Designing a nanobody against a peptidylprolyl isomerase

A tryptophan forms the floor of an aromatic pocket in this target, a vertebrate peptidylprolyl isomerase. All structures and binding effects described here are computed, and none has been measured.

Target sequence: MGVDLETISPGDGRTFPKKGQTCVVHYTGMLQNGRKFDSSRDRNKPFKFKIGRQEVIKGWEEGVAQMSLGQRAKLTCSPDVAYGATGHPGVIPPNATLIFDVELIRIE

Starting nanobody: EVQLLESGGGLVQPGGSLRLSCAASGFSFRLYYMSWVRQAPGKGPEWVSGIAAYDGSTYYADSVKGRFTISRDNSKNTLYLQMNSLRAEDTAVYYCARYNLVYPLSYEGSYYRGQGTLVTVSS

A model of the two together, with the target as the first chain:
Amino acid sequence: MGVDLETISPGDGRTFPKKGQTCVVHYTGMLQNGRKFDSSRDRNKPFKFKIGRQEVIKGWEEGVAQMSLGQRAKLTCSPDVAYGATGHPGVIPPNATLIFDVELIRIE
Amino acid sequence: EVQLLESGGGLVQPGGSLRLSCAASGFSFRLYYMSWVRQAPGKGPEWVSGIAAYDGSTYYADSVKGRFTISRDNSKNTLYLQMNSLRAEDTAVYYCARYNLVYPLSYEGSYYRGQGTLVTVSS
Repeated sequence: MGVDLETISPGDGRTFPKKGQTCVVHYTGMLQNGRKFDSSRDRNKPFKFKIGRQEVIKGWEEGVAQMSLGQRAKLTCSPDVAYGATGHPGVIPPNATLIFDVELIRIE
Repeated sequence: EVQLLESGGGLVQPGGSLRLSCAASGFSFRLYYMSWVRQAPGKGPEWVSGIAAYDGSTYYADSVKGRFTISRDNSKNTLYLQMNSLRAEDTAVYYCARYNLVYPLSYEGSYYRGQGTLVTVSS
């Protein structure tokens, strides 16, 4: 099923991340039942990753690439673009759908 | 600088108990999922137990359920593992680990761990 992207707040609609660029985001990650498992907002520190380098789960690679600068979106990541049948030991159950509220703050 | 310092390992007979501790510094301990990972001689790492940041939910590998208890004290930035009914197959170096949960499991930077503490279960 892959990743589904639903806009919360629009971005500029023209500036999109390119492979190798650093994306600076805030995010909150939740299980499908609403249980929060991680948040950069709670840490008050934006998260950075290089897109196209497999530094993040596949749902983020595909989903954030479709976001424009300043956009805030809900990413719904099916297991095949998250942690699959294995899950993430001790936090993400097998075959879990993950929901992320992601804001693309900056591209560097 | 992130630091994780494990302690409490040692030699123990089968059926015995040990309590491991992990002193954490250099990050907002209370905001991170924390876990114990062990590595037996000649084997790859094995996740043992984890504890969630927000609601304190605990998780265990099937091999340790009912015998091990993970806990955390956020006021002391310390993670614990109470190990009861120890068996020879529990012999391993035990590592305290901090995870960021957007990394794939295959990514080398997916977690940070300390130097470990050795647990030997032997007659």

Residues are numbered sequentially along each chain, without an antibody numbering scheme. Initially, the binder's CDR3 loop reaches that tryptophan, target W60, while CDR1 and CDR2 meet the surrounding rim. Each variant makes swaps in the parent sequence, the best binder so far.

1. What does Y32F/L101V/Y107A do to the starting design? Prediction: Affinity decreases. In the parent, binder Y32 rests against target R43 and binder Y107 against target E55, while binder L101 fits among target F37, D38, H88 and V91. The variant has no reliable modelled placement. Shorter side chains may leave gaps, but no single swap can be blamed.

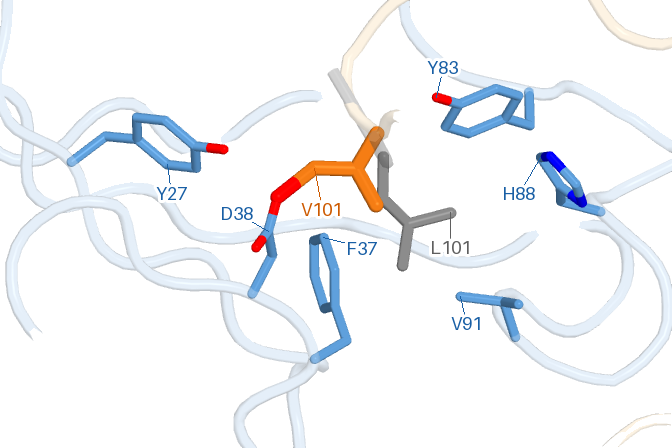
L101V near target F37, D38, H88 and V91, with the old side chain gray, the new one orange and target residues blue. Throughout, dashed lines are the polar contacts of just the one model drawn; the text follows the consensus of the predictions, so the two can differ.

2. How does D55N in CDR2 fare? Prediction: It lowers affinity. Binder D55 forms a salt bridge with target R35. Asparagine is similar in size but neutral, so the lost charge is the likely cause, although the new complex is too uncertain to inspect.

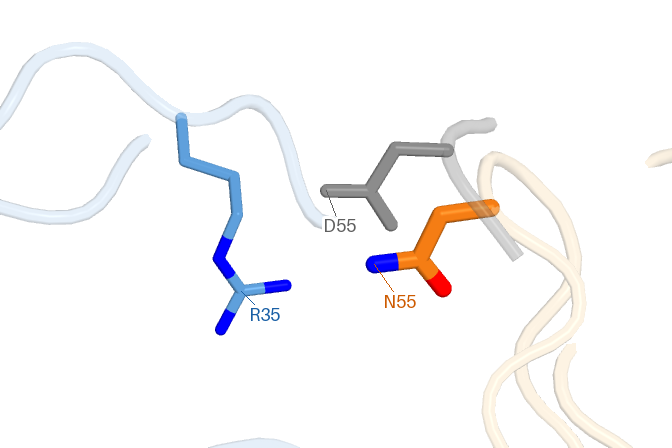
D55N beside target R35.

3. What follows from Y33F/Y54K/S57V? Prediction: Affinity falls. Binder Y33 hydrogen-bonds to the backbone of target P89, binder Y54 to target D42 and the S39 backbone, and binder S57 grazes target R35. No dependable structure emerges. Removing both tyrosine hydroxyls plausibly costs those bonds, and lysine may be repelled by target K36.

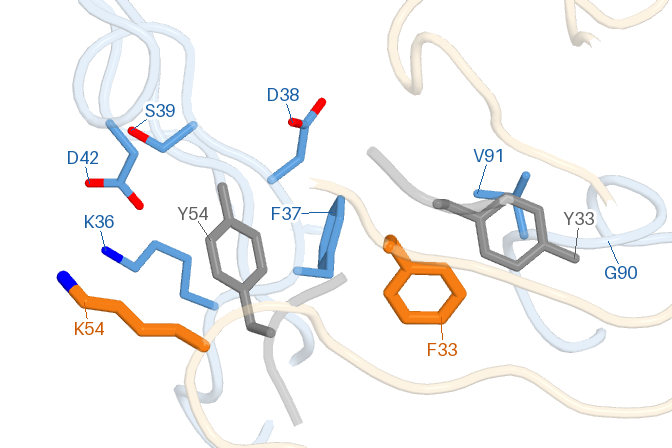
Y54K and Y33F with target K36, S39, D42, G90 and V91.

4. What is the effect of D55N/N100D/Y103R? Prediction: Affinity increases, and this becomes the parent sequence. Like the tyrosine, binder R103 touches target F47 and bonds through its backbone to target Y83, but it adds a salt bridge to target E55 and a hydrogen bond to that residue's backbone. Binder D100 makes only glancing contact, and N55 gives up the bridge to target R35. Arginine pairing with the acidic rim is a plausible source of the gain, though it is not tested alone.

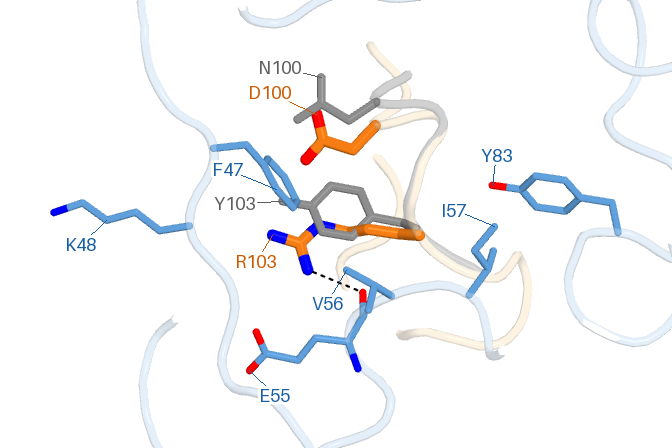
Y103R and N100D with target F47, E55 and Y83.

5. Where does Y54L/R103H/P104D lead? Prediction: Affinity drops sharply. Leucine cannot make binder Y54's side-chain hydrogen bonds, and histidine is a short, mostly neutral partner for target E55. Aspartate puts a charge where binder P104 meets the nonpolar target V56 and I57. Any of these could matter, as the variant cannot be placed with confidence.

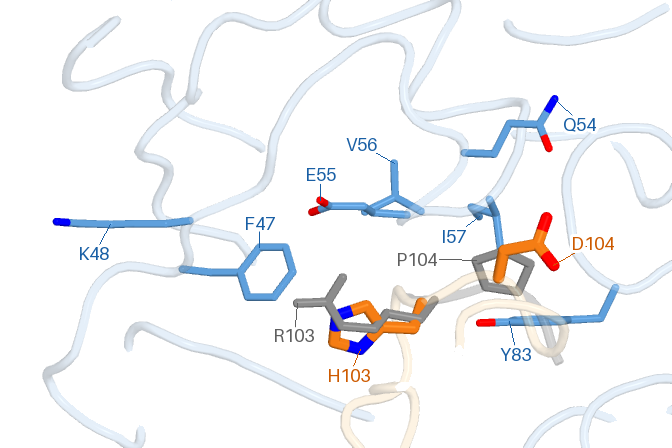
R103H and P104D with target F47, E55, V56 and I57.

6. What happens with L101W/V102Y/L105Q? Prediction: There is a large decrease in affinity. Binder V102 sits among target Y27, F47 and W60, while binder L101 and L105 both meet target H88. Large rings may crowd the pocket and glutamine may weaken the nonpolar contact, but there is no trustworthy model to confirm this.

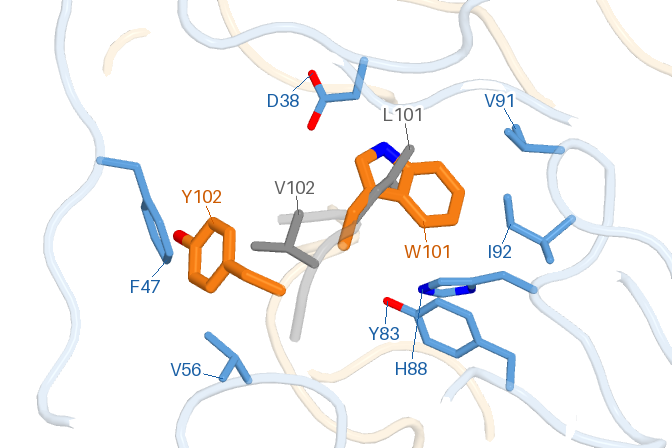
L101W and V102Y with target D38, F47, Y83, H88 and V91.

7. How does F29V/N55D/L105P compare with its parent? Prediction: Affinity rises, and all three swaps carry forward. Binder D55 regains its salt bridge to target R35, which also recovers a hydrogen bond from binder Y59. Binder P105 keeps contact with target Y83 but loses H88, and binder position 29 has no lasting contact either way. Given variant 2, the restored charge probably helps.

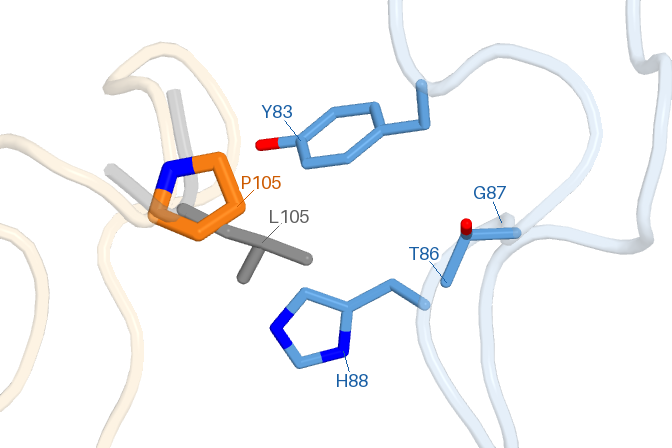
L105P beside target Y83, G87 and H88.

8. What does R103N do alone? Prediction: Affinity decreases steeply. Binder R103 lies along target F47 and pairs with target E55. Asparagine probably lacks both the reach and the charge for that role, though its own contacts remain unresolved.

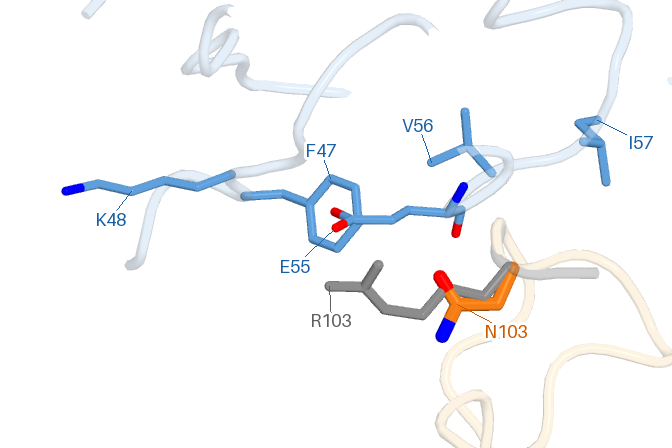
R103N near target F47, E55 and V56.

9. What comes of Y33M/R103W/P104L? Prediction: Affinity is much lower. Binder W103 touches target F47 and V56 but forfeits the arginine's bonds to target E55 and Y83. Binder M33 loses the hydrogen bond to target P89. Binder L104 spreads across target Q54 through I57 and adds a backbone bond to E55, yet this apparently cannot repay the losses.

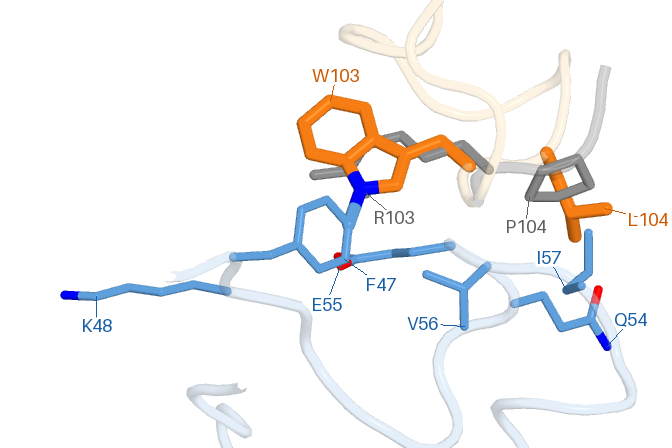
R103W and P104L with target F47, Q54, E55, V56 and I57.

10. How does Y32L/R103K/P105I turn out? Prediction: It greatly reduces affinity. Binder K103 retains the positive charge but no longer bonds to target E55, suggesting that arginine's longer, forked side chain matters. Binder L32 also loses a hydrogen bond to target R43, as does binder Y54 to target S39, so the cause may be shared. Binder I105 adds contact with target H88.

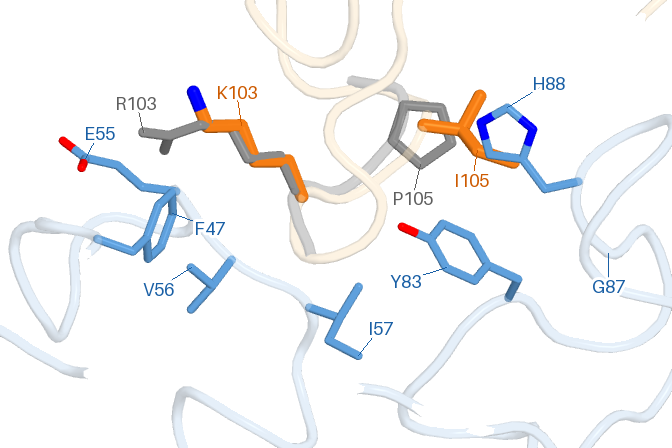
R103K and P105I with target F47, E55, Y83 and H88.

11. What about D100I/R103L/Y107D? Prediction: Affinity declines. Binder I100 gains contact with target F47, but binder L103 lets go of both F47 and E55, keeping only its backbone bond to target Y83. Binder D107 loses the tyrosine's contact with target E55. Weaker engagement of this acidic rim may explain the result.

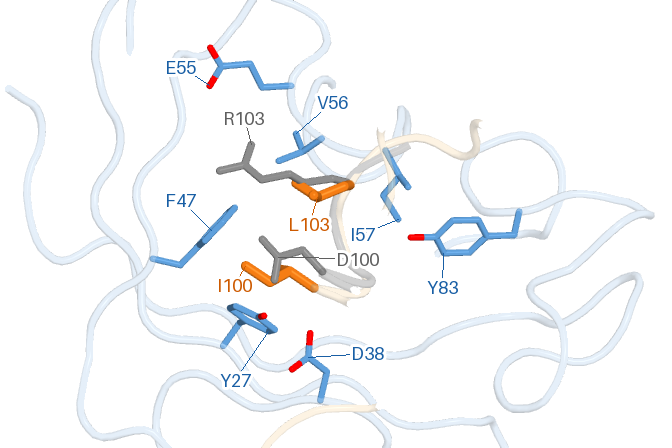
R103L and D100I with target F47, E55 and Y83.

12. What does P105L change? Prediction: Affinity increases, giving a new parent sequence. Proline touches only target Y83, whereas the restored leucine also covers target H88 and P89, probably fitting this loop better. Nearby, binder D100 settles against target F47, and binder L101's backbone bond moves from target Y83 to D38. Variant 7 therefore seems to have improved despite its proline.

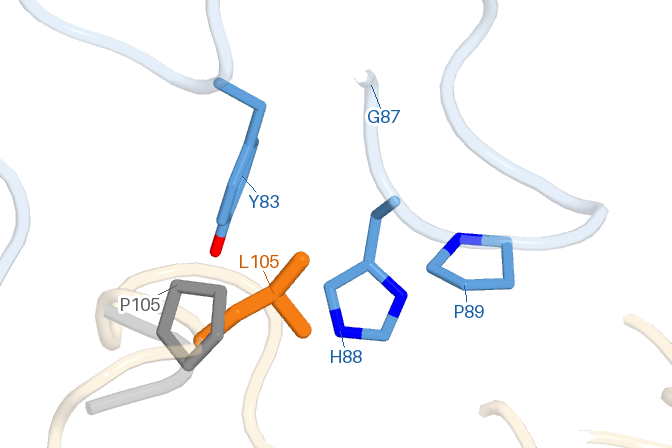
P105L beside target Y83, H88 and P89.

13. How does Y107D fare by itself? Prediction: Affinity goes down. Binder Y107 lies against target E55, while aspartate finds no stable partner. The swap removes a broad ring and brings like charges near each other, and either could contribute.

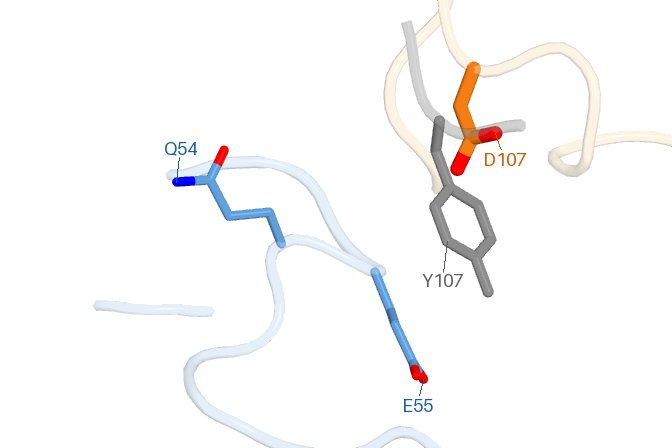
Y107D near target Q54 and E55.

14. What results from L31D/Y33L/S57P? Prediction: A large loss of affinity follows. Binder D31 keeps contact with target R43 but loses D42, and binder L33 keeps target V91 but loses H88 and the bond to P89. Proline removes the hydrogen bond that binder S57 now makes to target R35, and binder D55's salt bridge disappears too. Disruption on both sides of the rim is a likely explanation.

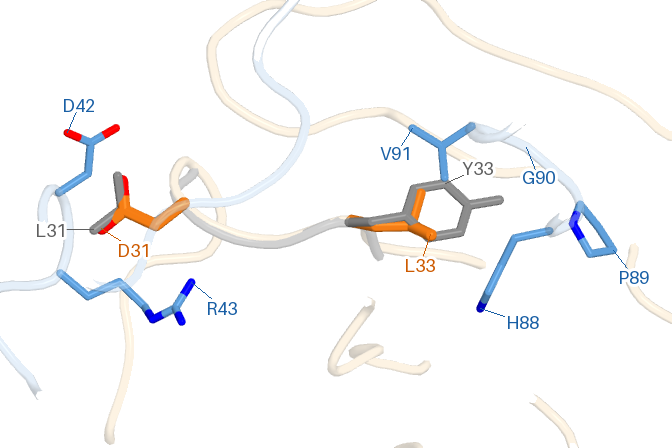
Y33L and L31D with target D42, R43, H88, P89 and V91.

15. What is the outcome of Y99V/L101F/Y107S? Prediction: Affinity falls a long way. Binder V99 still meets target H88, and binder F101 keeps the leucine's neighbors, adds target I92 and shifts its backbone bond to target Y83. Binder S107 loses target E55, while binder L31, Y33 and Y54 shed some contact. The larger ring may displace the binder, but the contacts do not clearly explain so large a drop.

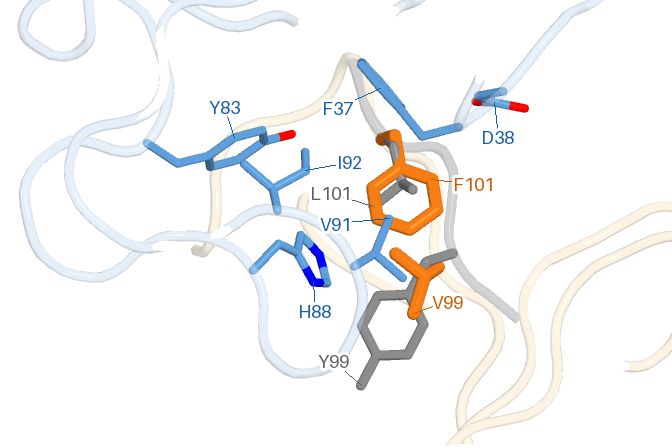
L101F and Y99V with target F37, Y83, H88, V91 and I92.

16. What does Y32D/V102F/P104V bring? Prediction: Affinity decreases greatly. In the parent, binder V102 nestles among target Y27, F47, W60 and F100, binder P104 meets target V56 and I57, and binder Y32 bonds to target R43. The variant's placement is uncertain. Phenylalanine may overfill the pocket, losing proline may loosen the loop, and aspartate cannot offer the tyrosine's ring.

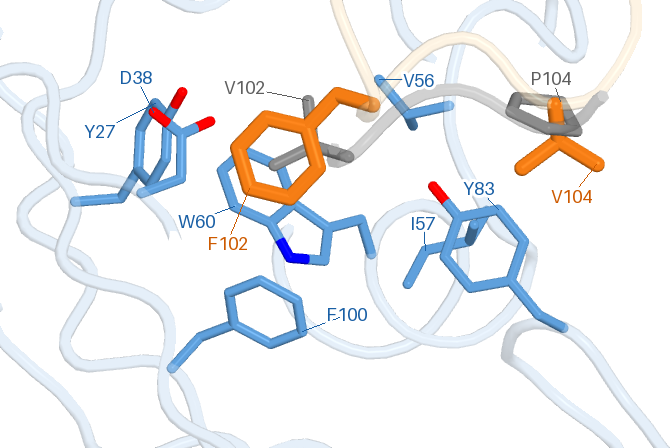
V102F and P104V with target Y27, V56, I57, W60 and F100.

The best design overall is variant 12: EVQLLESGGGLVQPGGSLRLSCAASGFSVRLYYMSWVRQAPGKGPEWVSGIAAYDGSTYYADSVKGRFTISRDNSKNTLYLQMNSLRAEDTAVYYCARYDLVRPLSYEGSYYRGQGTLVTVSS

It differs from the start by F29V/N100D/Y103R, with much higher predicted affinity and a confidently modelled interface.

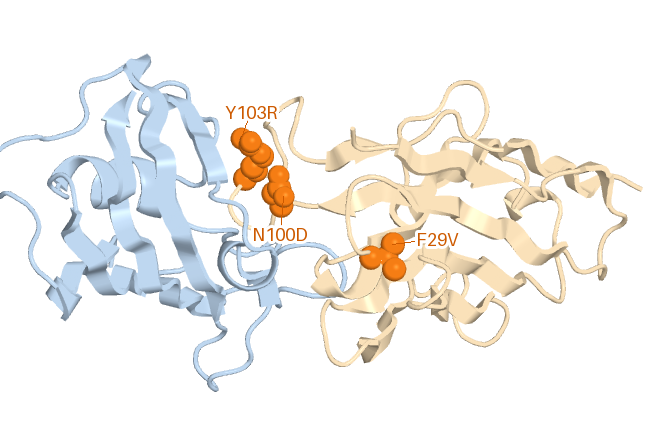
The final complex, with the target pale blue, the binder pale orange and side chains that differ from the start as orange spheres.

What does this target want from a binder? In and around the pocket, the predictions favor compact nonpolar side chains: binder L101 by target F37 and V91, binder V102 against target W60, and binder P104 over target V56 and I57. At binder position 105, leucine is preferred to proline.

On the rim, they favor complementary charges. Binder D55 pairs with target R35, supported by binder S57 and Y59. Binder R103 spans target F47 and the E55 backbone, although its salt bridge is absent from the final model. Binder tyrosines 32, 33 and 54 combine ring contact with hydrogen bonds, and Y107 covers target E55.

Single swaps argue against asparagine at binder positions 55 and 103, and aspartate at 107. Combined swaps suggest, less directly, avoiding aromatic bulk at 101 and 102, other replacements for R103 or P104, and removal of the hydrogen-bonding tyrosines.